User: The target is an Hpt domain-containing protein from Okeania.

Target sequence: MIVEVIENIRQEVQIEGEADLVTDLIDLFIEDTPQQLLAIKEAIDNSATKTLKKSAHSLRGSSGNLGVVRLAEISAILEQKAKAGTITKAEAETLFTQLENEFIIAKSVLEELQV

Starting binder: SSYKESLRRILSRISYVLDKAEEELREEGDPELEELIREIREAKEQAEEYLKGDVDEESVRVMKRALMFAIGEWVAYKAARRAR

Computed backbone of the complex, before any changes:
């Protein structure tokens, strides 16, 4: 879960007296994820299956590293279906909408942990 | 210049995680930790290479992802060891 992973990050890598590393990580994720989502949407719109697999894989990784489990799970489904070559455009668009919704939820949680 | 400053901050954080991982390795040998250190060191070297030239938005984005990877893998490694 997000809270548990963030607390582990603080325990392992926060330098006493320096700017909050957790804040930096959350900022990086919040800034980067919209660009990753845009890349996924463009790959779906262009039927670029190889790019879609690559972009979904990237989002799965970044989400997993911060404990954003639901986003990572949906990204994994999208990656696997793109890899199998069996995903329809409508199906990809449904999964993309789920990615957007879960990012909004995750962003809200992450922002509260920066305080 | 803003991109270069961002990359320097990212490099500093990658280096910090690398130092923590190398301290752990000196305490206890572990092939999984050795592989993680190798990956983090490669990310550090990539950032250093980018800083030798003009730094653009793409270079910063690549290195932001590498930083998140390094921290996430390090924290996951430490959590797995605690669970044993």
């Amino acid at each position: 879960m997000i809270v548990e992973v963030i607390e582990n990050i603080r325990q392992e890598v926060q330098i006493e007296g320096e700017a909050d590393l957790v804040t930096d990580l959350i900022d990086l994720f919040i800034e980067d994820t919209p660009q990753q989502l845009l890349a996924i949407k463009e790959a779906i719109d262009n039927s670029a299956t190889k790019t879609l697999k690559k972009s979904a894989h990237s989002l799965r990784g970044s989400s997993g590293n911060l404990g954003v489990v639901r986003l990572a799970e949906i990204s994994a489904i999208l990656e696997q279906k793109a890899k199998a070559g069996t995903i329809t455009k409508a199906e990809a668009e449904t999964l993309f909408t789920q990615l957007e919704n879960e990012f909004i939820i995750a962003k809200s949680v992450l922002e509260e942990l920066q305080v | 210049s803003s991109y270069k400053e961002s990359l320097r901050r990212i490099l500093s954080r990658i280096s910090y995680v690398l130092d923590k991982a190398e301290e752990e390795l000196r305490e206890e040998g572990d092939p999984e930790l050795e592989e993680l250190i190798r990956e983090i060191r490669e990310a550090k070297e990539q950032a250093e290479e980018y800083l030798k030239g003009d730094v653009d938005e793409e270079s910063v984005r690549v290195m932001k992802r590498a930083l998140m990877f390094a921290i996430g893998e390090w924290v996951a490694y430490k959590a797995a060891r605690r669970a044993r």

Expert: All structures and binding outcomes here are computed predictions, not measurements.

User: What do R65N and F69M do in the binder's third helix?

Expert: Arg65 forms a salt bridge with target Asp32, and Phe69 grazes target Asn65. Predicted affinity stays about level, so the starting design remains the reference. Both replacements only brush the target, suggesting that the bridge is dispensable in this setting.

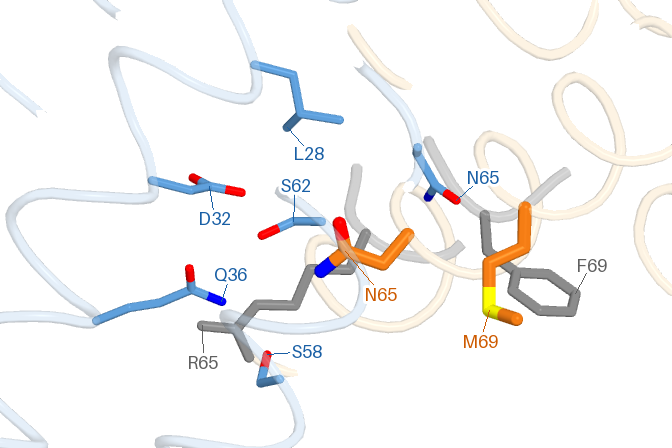
R65N and F69M near target Asp32 and Asn65, with old side chains gray, new ones orange and target residues blue. Here and below, any dashes link polar atoms that lie close in one sampled model; the discussion ignores those that don't recur across predictions.

User: What about R13Y with A76R?

Expert: Arg13, in the first helix, pairs with target Glu18 and Asp24 and touches Ala19 and Leu21; Ala76, in the third, has no lasting contact. Predicted affinity rises, making this the reference. Tyr13 packs against target Ile15 and Leu21 and hydrogen-bonds to the Leu21 backbone, while Arg76 reaches the backbone of target Gly64. Either the ring's nonpolar contact or arginine's reach could be responsible.

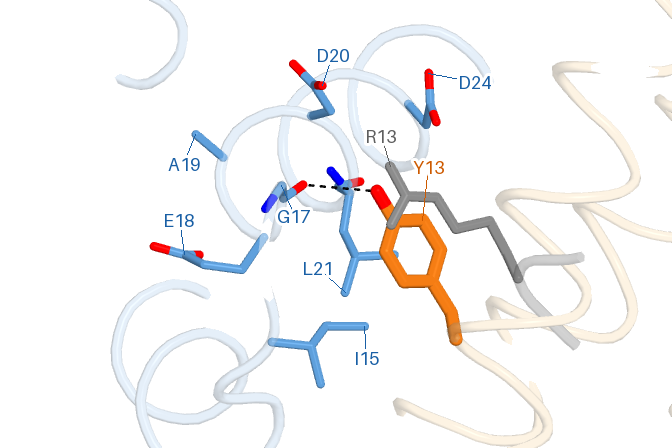
R13Y with target Ile15, Glu18, Leu21 and Asp24.

User: And M68S with F69D?

Expert: Met68 lies against target Leu25, Leu28, Ser62, Asn65 and Leu66, while Phe69 skims Asn65. The modelled interaction gets stronger, and both mutations are kept. Ser68 makes only light contact, but Asp69 hydrogen-bonds to target Asn65. That amide may prefer small polar neighbours to bulky nonpolar ones.

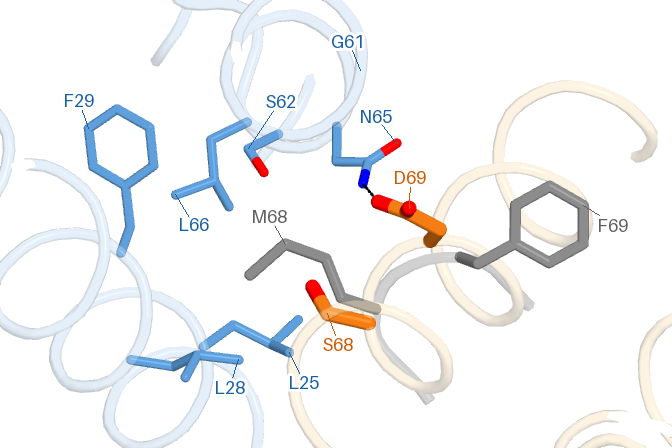
M68S and F69D with target Leu25, Leu28 and Asn65.

User: How do R61H and R65Y fare?

Expert: Arg61 rests against target Asp32 and Gln35; Arg65 pairs with Asp32 and touches Gln36. This design is expected to reduce affinity and is dropped. Both new residues hydrogen-bond to target Asp32, Tyr65 also to Gln36. Removing both positive charges beside that acid may cost more than these bonds return.

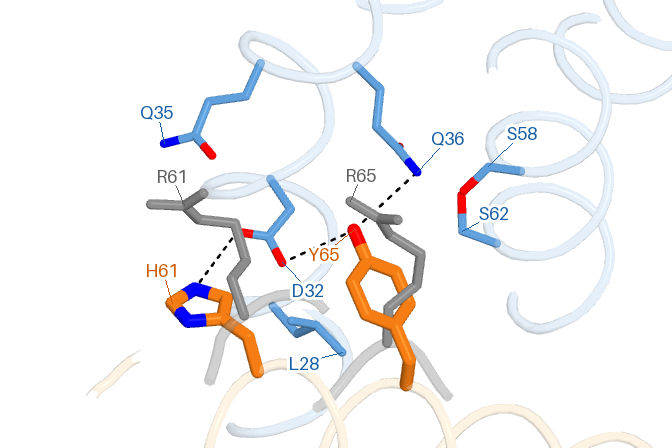
R61H and R65Y with target Asp32, Gln35 and Gln36.

User: What happens with S12R and Y16K in the first helix?

Expert: Ser12 hardly reaches target Glu18, and Tyr16 covers target Val13, Gln14 and Ile15. The pair is predicted to boost binding and joins the reference. Arg12 forms a salt bridge with Glu18. Lys16 hydrogen-bonds to the backbone of Val13 and Gln14 while still packing on Val13 and Ile15, and binder Tyr13 gains bonds to the same loop. Positive side chains plausibly suit its acid and exposed carbonyls.

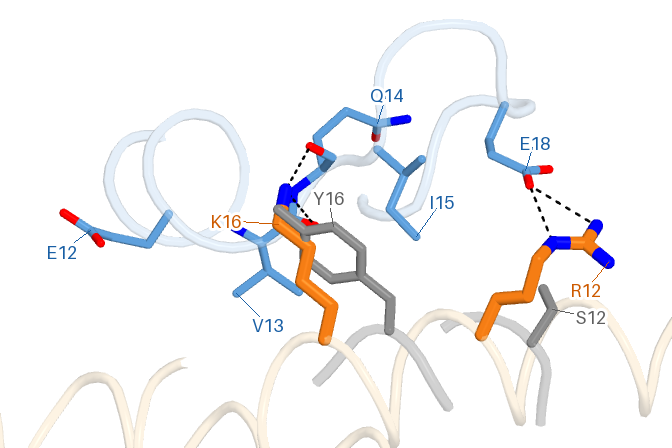
S12R and Y16K with target Val13, Gln14, Ile15 and Glu18.

User: What about R9I and R76Q?

Expert: Arg9, in the first helix, contacts target Glu18 and Ala19 and pairs with Asp24. Arg76 hydrogen-bonds to target Asn65 and the Gly64 backbone. Predicted affinity falls, so the reference stands. Both replacements barely reach the target, and the lost polar contacts at either site could explain the decline.

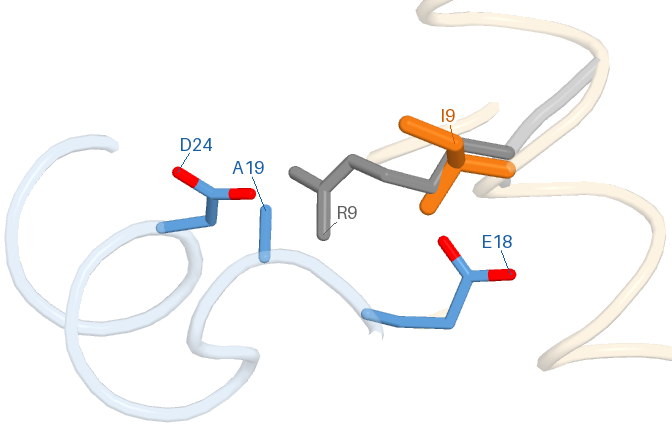
R9I with target Glu18, Ala19 and Asp24.

User: And R9F with K20M?

Expert: Arg9 has those same contacts, and Lys20 holds target Glu12 through a salt bridge and a backbone hydrogen bond. The modelled interaction is essentially unchanged, and neither mutation is kept. Phe9 leans on target Ala19, while Met20 grazes Glu12 and Val13. Neither salt bridge seems essential.

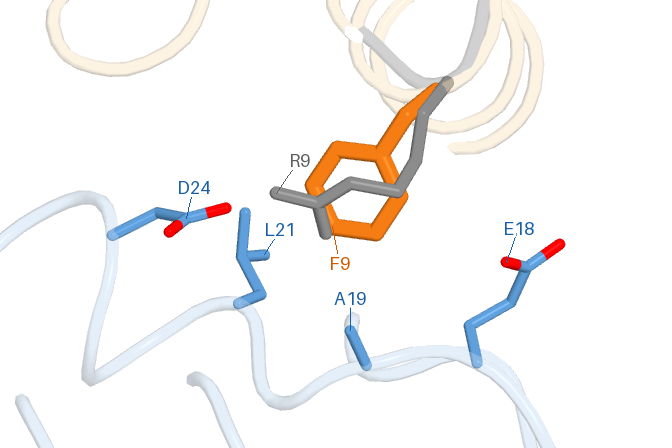
R9F with target Glu18, Ala19, Leu21 and Asp24.

User: What do K16V and I71V do?

Expert: Lys16 bonds to the target backbone at Val13 and Gln14; Ile71, in the third helix, packs against target Ile9, Val13 and Leu21. Predicted affinity falls sharply, and the design is discarded. Val16 retains only target Ile15, Val71 only Leu21, and binder Tyr13 loses bonds to the loop. Valine's side chain cannot donate hydrogen bonds, so position 16 is a plausible cause, though it is not tested alone.

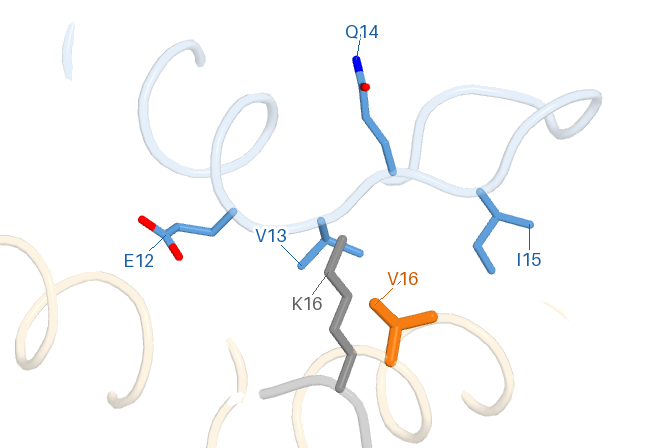
K16V with target Val13, Gln14 and Ile15.

User: How about R9K and R65G?

Expert: Arg9 spans target Glu18, Ala19 and Asp24, while Arg65 touches target Leu28 and pairs with Asp32. The modelled interaction gets weaker, leaving the reference in place. Lys9 keeps only the Asp24 bridge, and Gly65 scarcely meets Leu28. Since both arginines have been replaced elsewhere without a penalty, glycine's tendency to destabilize helices may matter.

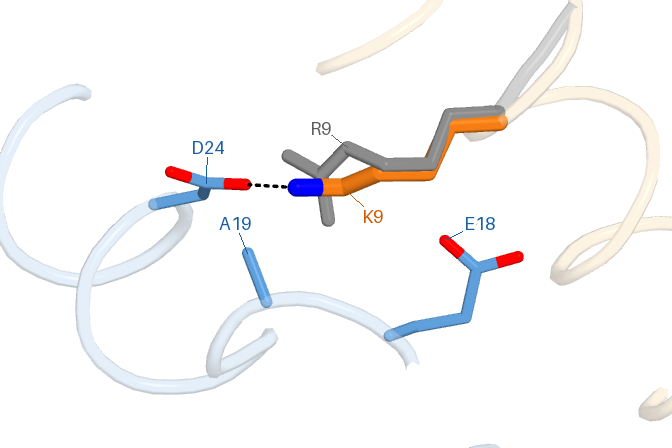
R9K with target Glu18, Ala19 and Asp24.

User: And R9Q with Y13M?

Expert: Alongside Arg9 and its Asp24 bridge, Tyr13 packs against target Val13, Gln14, Ile15, Glu18 and Leu21, hydrogen-bonding to Gln14 and the backbone of Ile15 and Ala19. This design is expected to reduce affinity greatly and is set aside. Gln9 keeps target Glu18 and Ala19 but loses the bridge. Met13 preserves nonpolar packing without the hydrogen bonds, suggesting that tyrosine's polar contacts matter too.

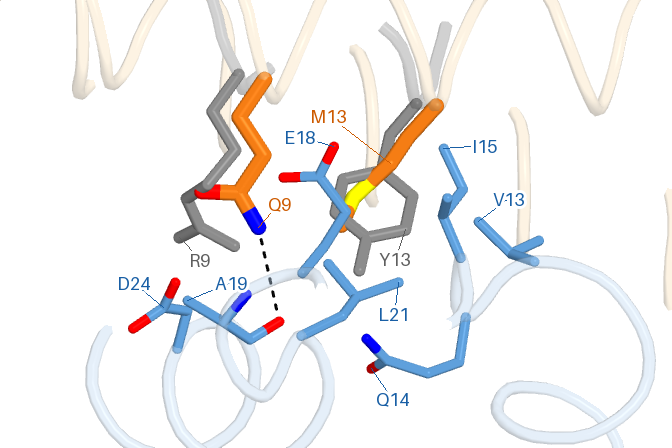
R9Q and Y13M with target Gln14, Ile15, Ala19 and Asp24.

User: What about K64N and R65S?

Expert: Both old residues lie against target Leu28, and Arg65 also pairs with Asp32. Predicted affinity drops steeply, so neither mutation stays. Asn64 still touches Leu28, Ser65 loses contact, and binder Tyr13 and Lys16 lose bonds to the target loop. Shortening both side chains and removing their charges may unsettle the wider interface.

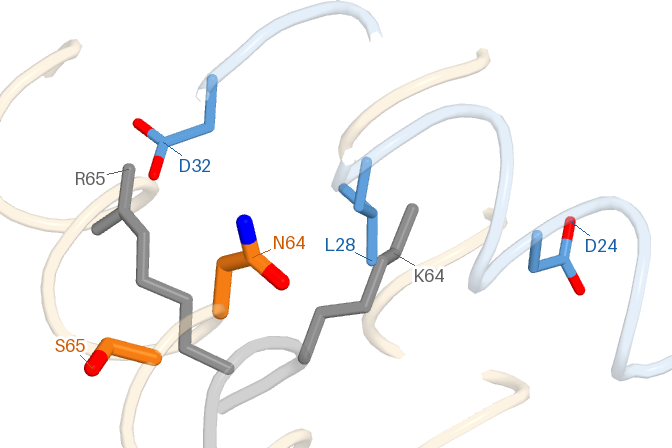
K64N and R65S with target Asp24, Leu28 and Asp32.

User: How do K16L and R61H compare with the reference?

Expert: Lys16 bonds to the target's loop backbone, and Arg61 now pairs with target Glu31. The modelled interaction gets much weaker, and the reference holds. His61 hydrogen-bonds to target Asp32. Leu16 packs against target Val13 and Ile15 but makes no hydrogen bonds, and binder Tyr13 again loses some. As with valine, nonpolar contact alone seems insufficient at 16.

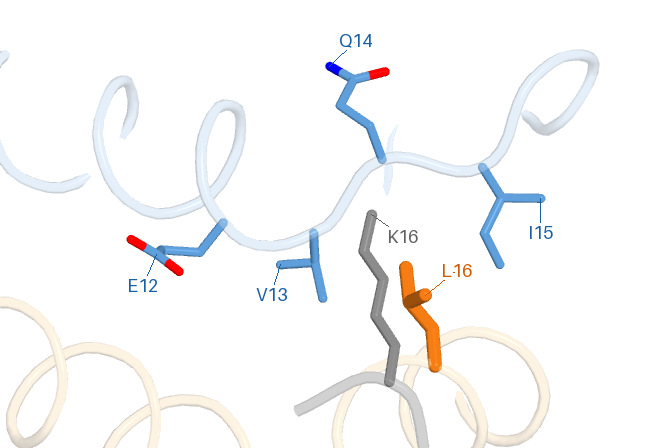
K16L with target Val13, Gln14 and Ile15.

User: What happens with S2R, L25Y, R61H and I71V together?

Expert: Binder Ser2 and Leu25 have no lasting target contact. Arg61 pairs with target Glu31, and Ile71 touches target Ile9, Val13 and Leu21. The combination is expected to enhance affinity and becomes the reference. Arg2 and Tyr25 stay off the interface, His61 bonds to target Asp32, and Val71 keeps Ile9 and Val13. Binder Leu67 and Val75 gain contact with target Leu21 and Ile9, respectively. No single mutation can be credited, but tolerance of His61 and Val71 points to losing Lys16 as the cause of both steep declines involving it.

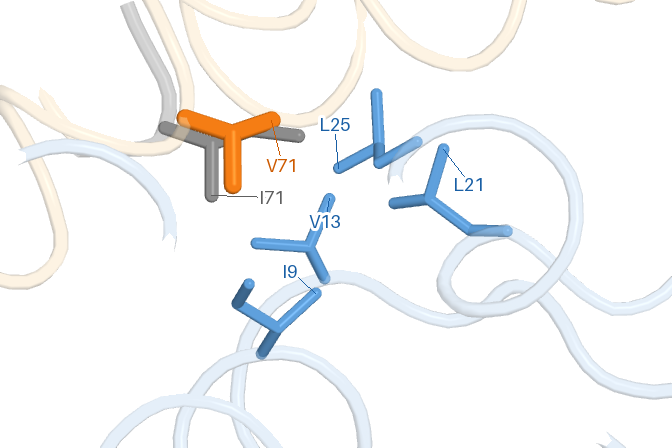
I71V with target Ile9, Val13, Leu21 and Leu25.

User: And R9S with I40T?

Expert: Arg9 touches target Glu18 and Ala19 and pairs with Asp24; Ile40, in the second helix, makes no steady target contact. Predicted affinity rises, and both are carried forward. Ser9 hydrogen-bonds to Glu18, against which binder Arg12 now packs. Serine may leave Arg12 more room, although Thr40, still off the interface, could contribute indirectly.

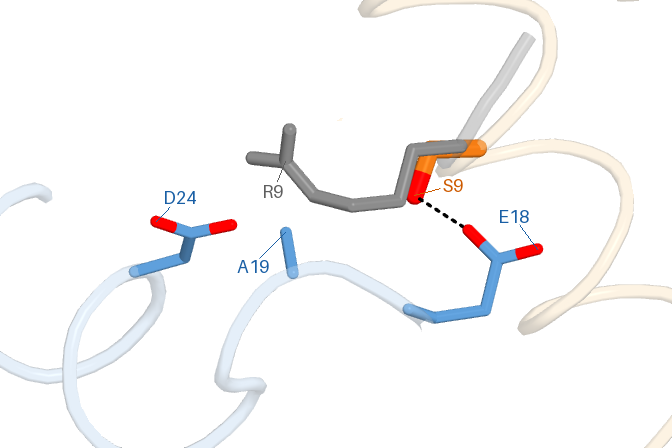
R9S with target Glu18, Ala19 and Asp24.

User: What do Y13W and L67F do?

Expert: Tyr13 packs and hydrogen-bonds along the target loop, and Leu67 touches target Leu21. The pair is predicted to diminish binding and is not adopted. Both rings contact target Val13 and Leu21, but Trp13 lacks tyrosine's hydrogen bonds, and binder Ser9 and Lys16 lose bonds too. The extra bulk may disturb the fit.

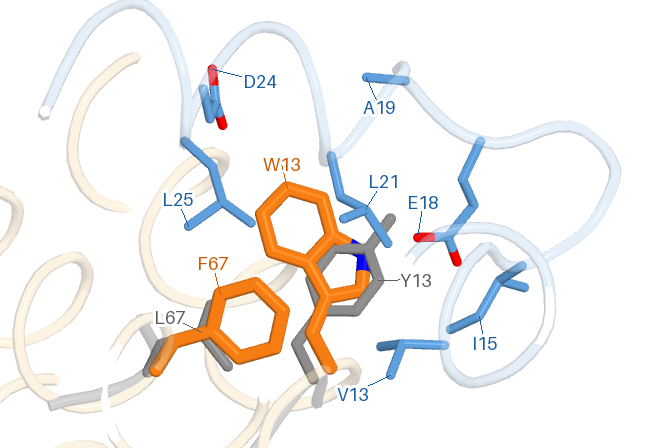
Y13W and L67F with target Val13, Ile15, Leu21 and Leu25.

User: How about K20R, L67F, R76M and R82Q?

Expert: Lys20 and Arg82 pair with target Glu12, Leu67 meets target Leu21, and Arg76 bonds to target Gly64 and Asn65. The modelled interaction weakens markedly, so the reference is unchanged. Arg20 barely reaches Glu12, while Met76 and Gln82 lose contact. Phe67 adds target Leu25 as binder Val71 loses it. The combined loss of polar contacts is a likely cause.

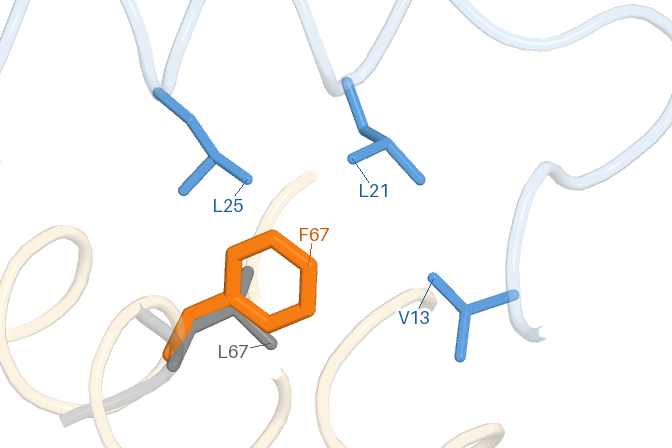
L67F with target Val13, Leu21 and Leu25.

User: And L67Y with V75A?

Expert: Leu67 rests on target Leu21, and Val75 on target Asn8 and Ile9. Predicted affinity falls a long way, and both are discarded. Tyr67 packs on target Leu21 and Leu25 and bonds to Asp24; Ala75 keeps Ile9 and makes a backbone bond to Asn8. Binder Val71 again loses target Leu25. A ring at 67 may crowd its neighbours, or alanine may fill too little space.

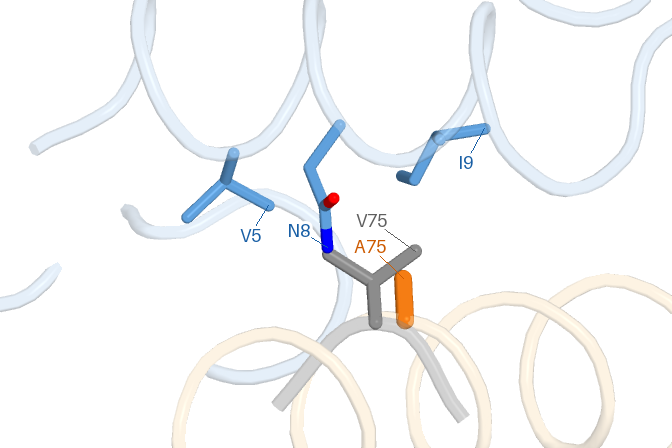
V75A with target Val5, Asn8 and Ile9.

User: Which design is best overall?

Expert: The reference reached with R9S and I40T, whose predicted affinity is far above the start and whose modelled interface is confident.

Its sequence: SRYKESLRSILRYISKVLDKAEEEYREEGDPELEELIRETREAKEQAEEYLKGDVDEESVHVMKRALSDAVGEWVRYKAARRAR

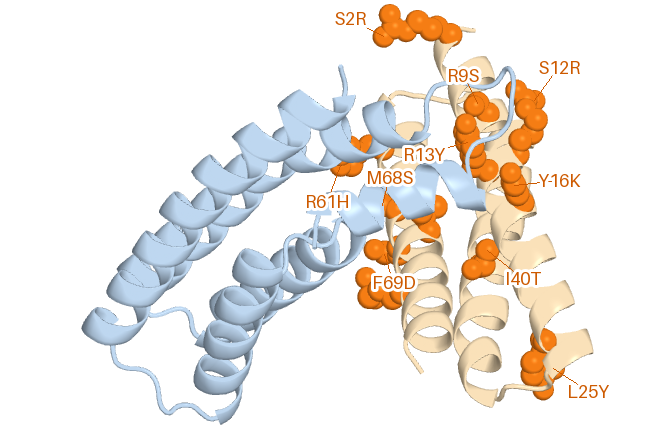
The final complex, with the target pale blue, the binder pale orange and side chains that differ from the start as orange spheres.

User: What does this target want from a binder?

Expert: Along the target's Val13 to Ala19 stretch, the predictions favor side chains that both pack and hydrogen-bond, especially binder Tyr13 and Lys16, with Ser9 and Arg12 engaging target Glu18. They favor moderate aliphatic residues at binder positions 67, 71 and 75 against target Ile9, Val13, Leu21 and Leu25, and polar Ser68, Asp69 and Arg76 around target Asn65. Binder Lys20 and Arg82 complement target Glu12, while His61 and Lys64 meet target Asp32 and Leu28, respectively.

They disfavor nonpolar residues at binder position 16, methionine or tryptophan at 13, rings at 67, replacing Arg76, and shortening Lys64 and Arg65 together. Every mutation is tested in combination, so these preferences remain inferences.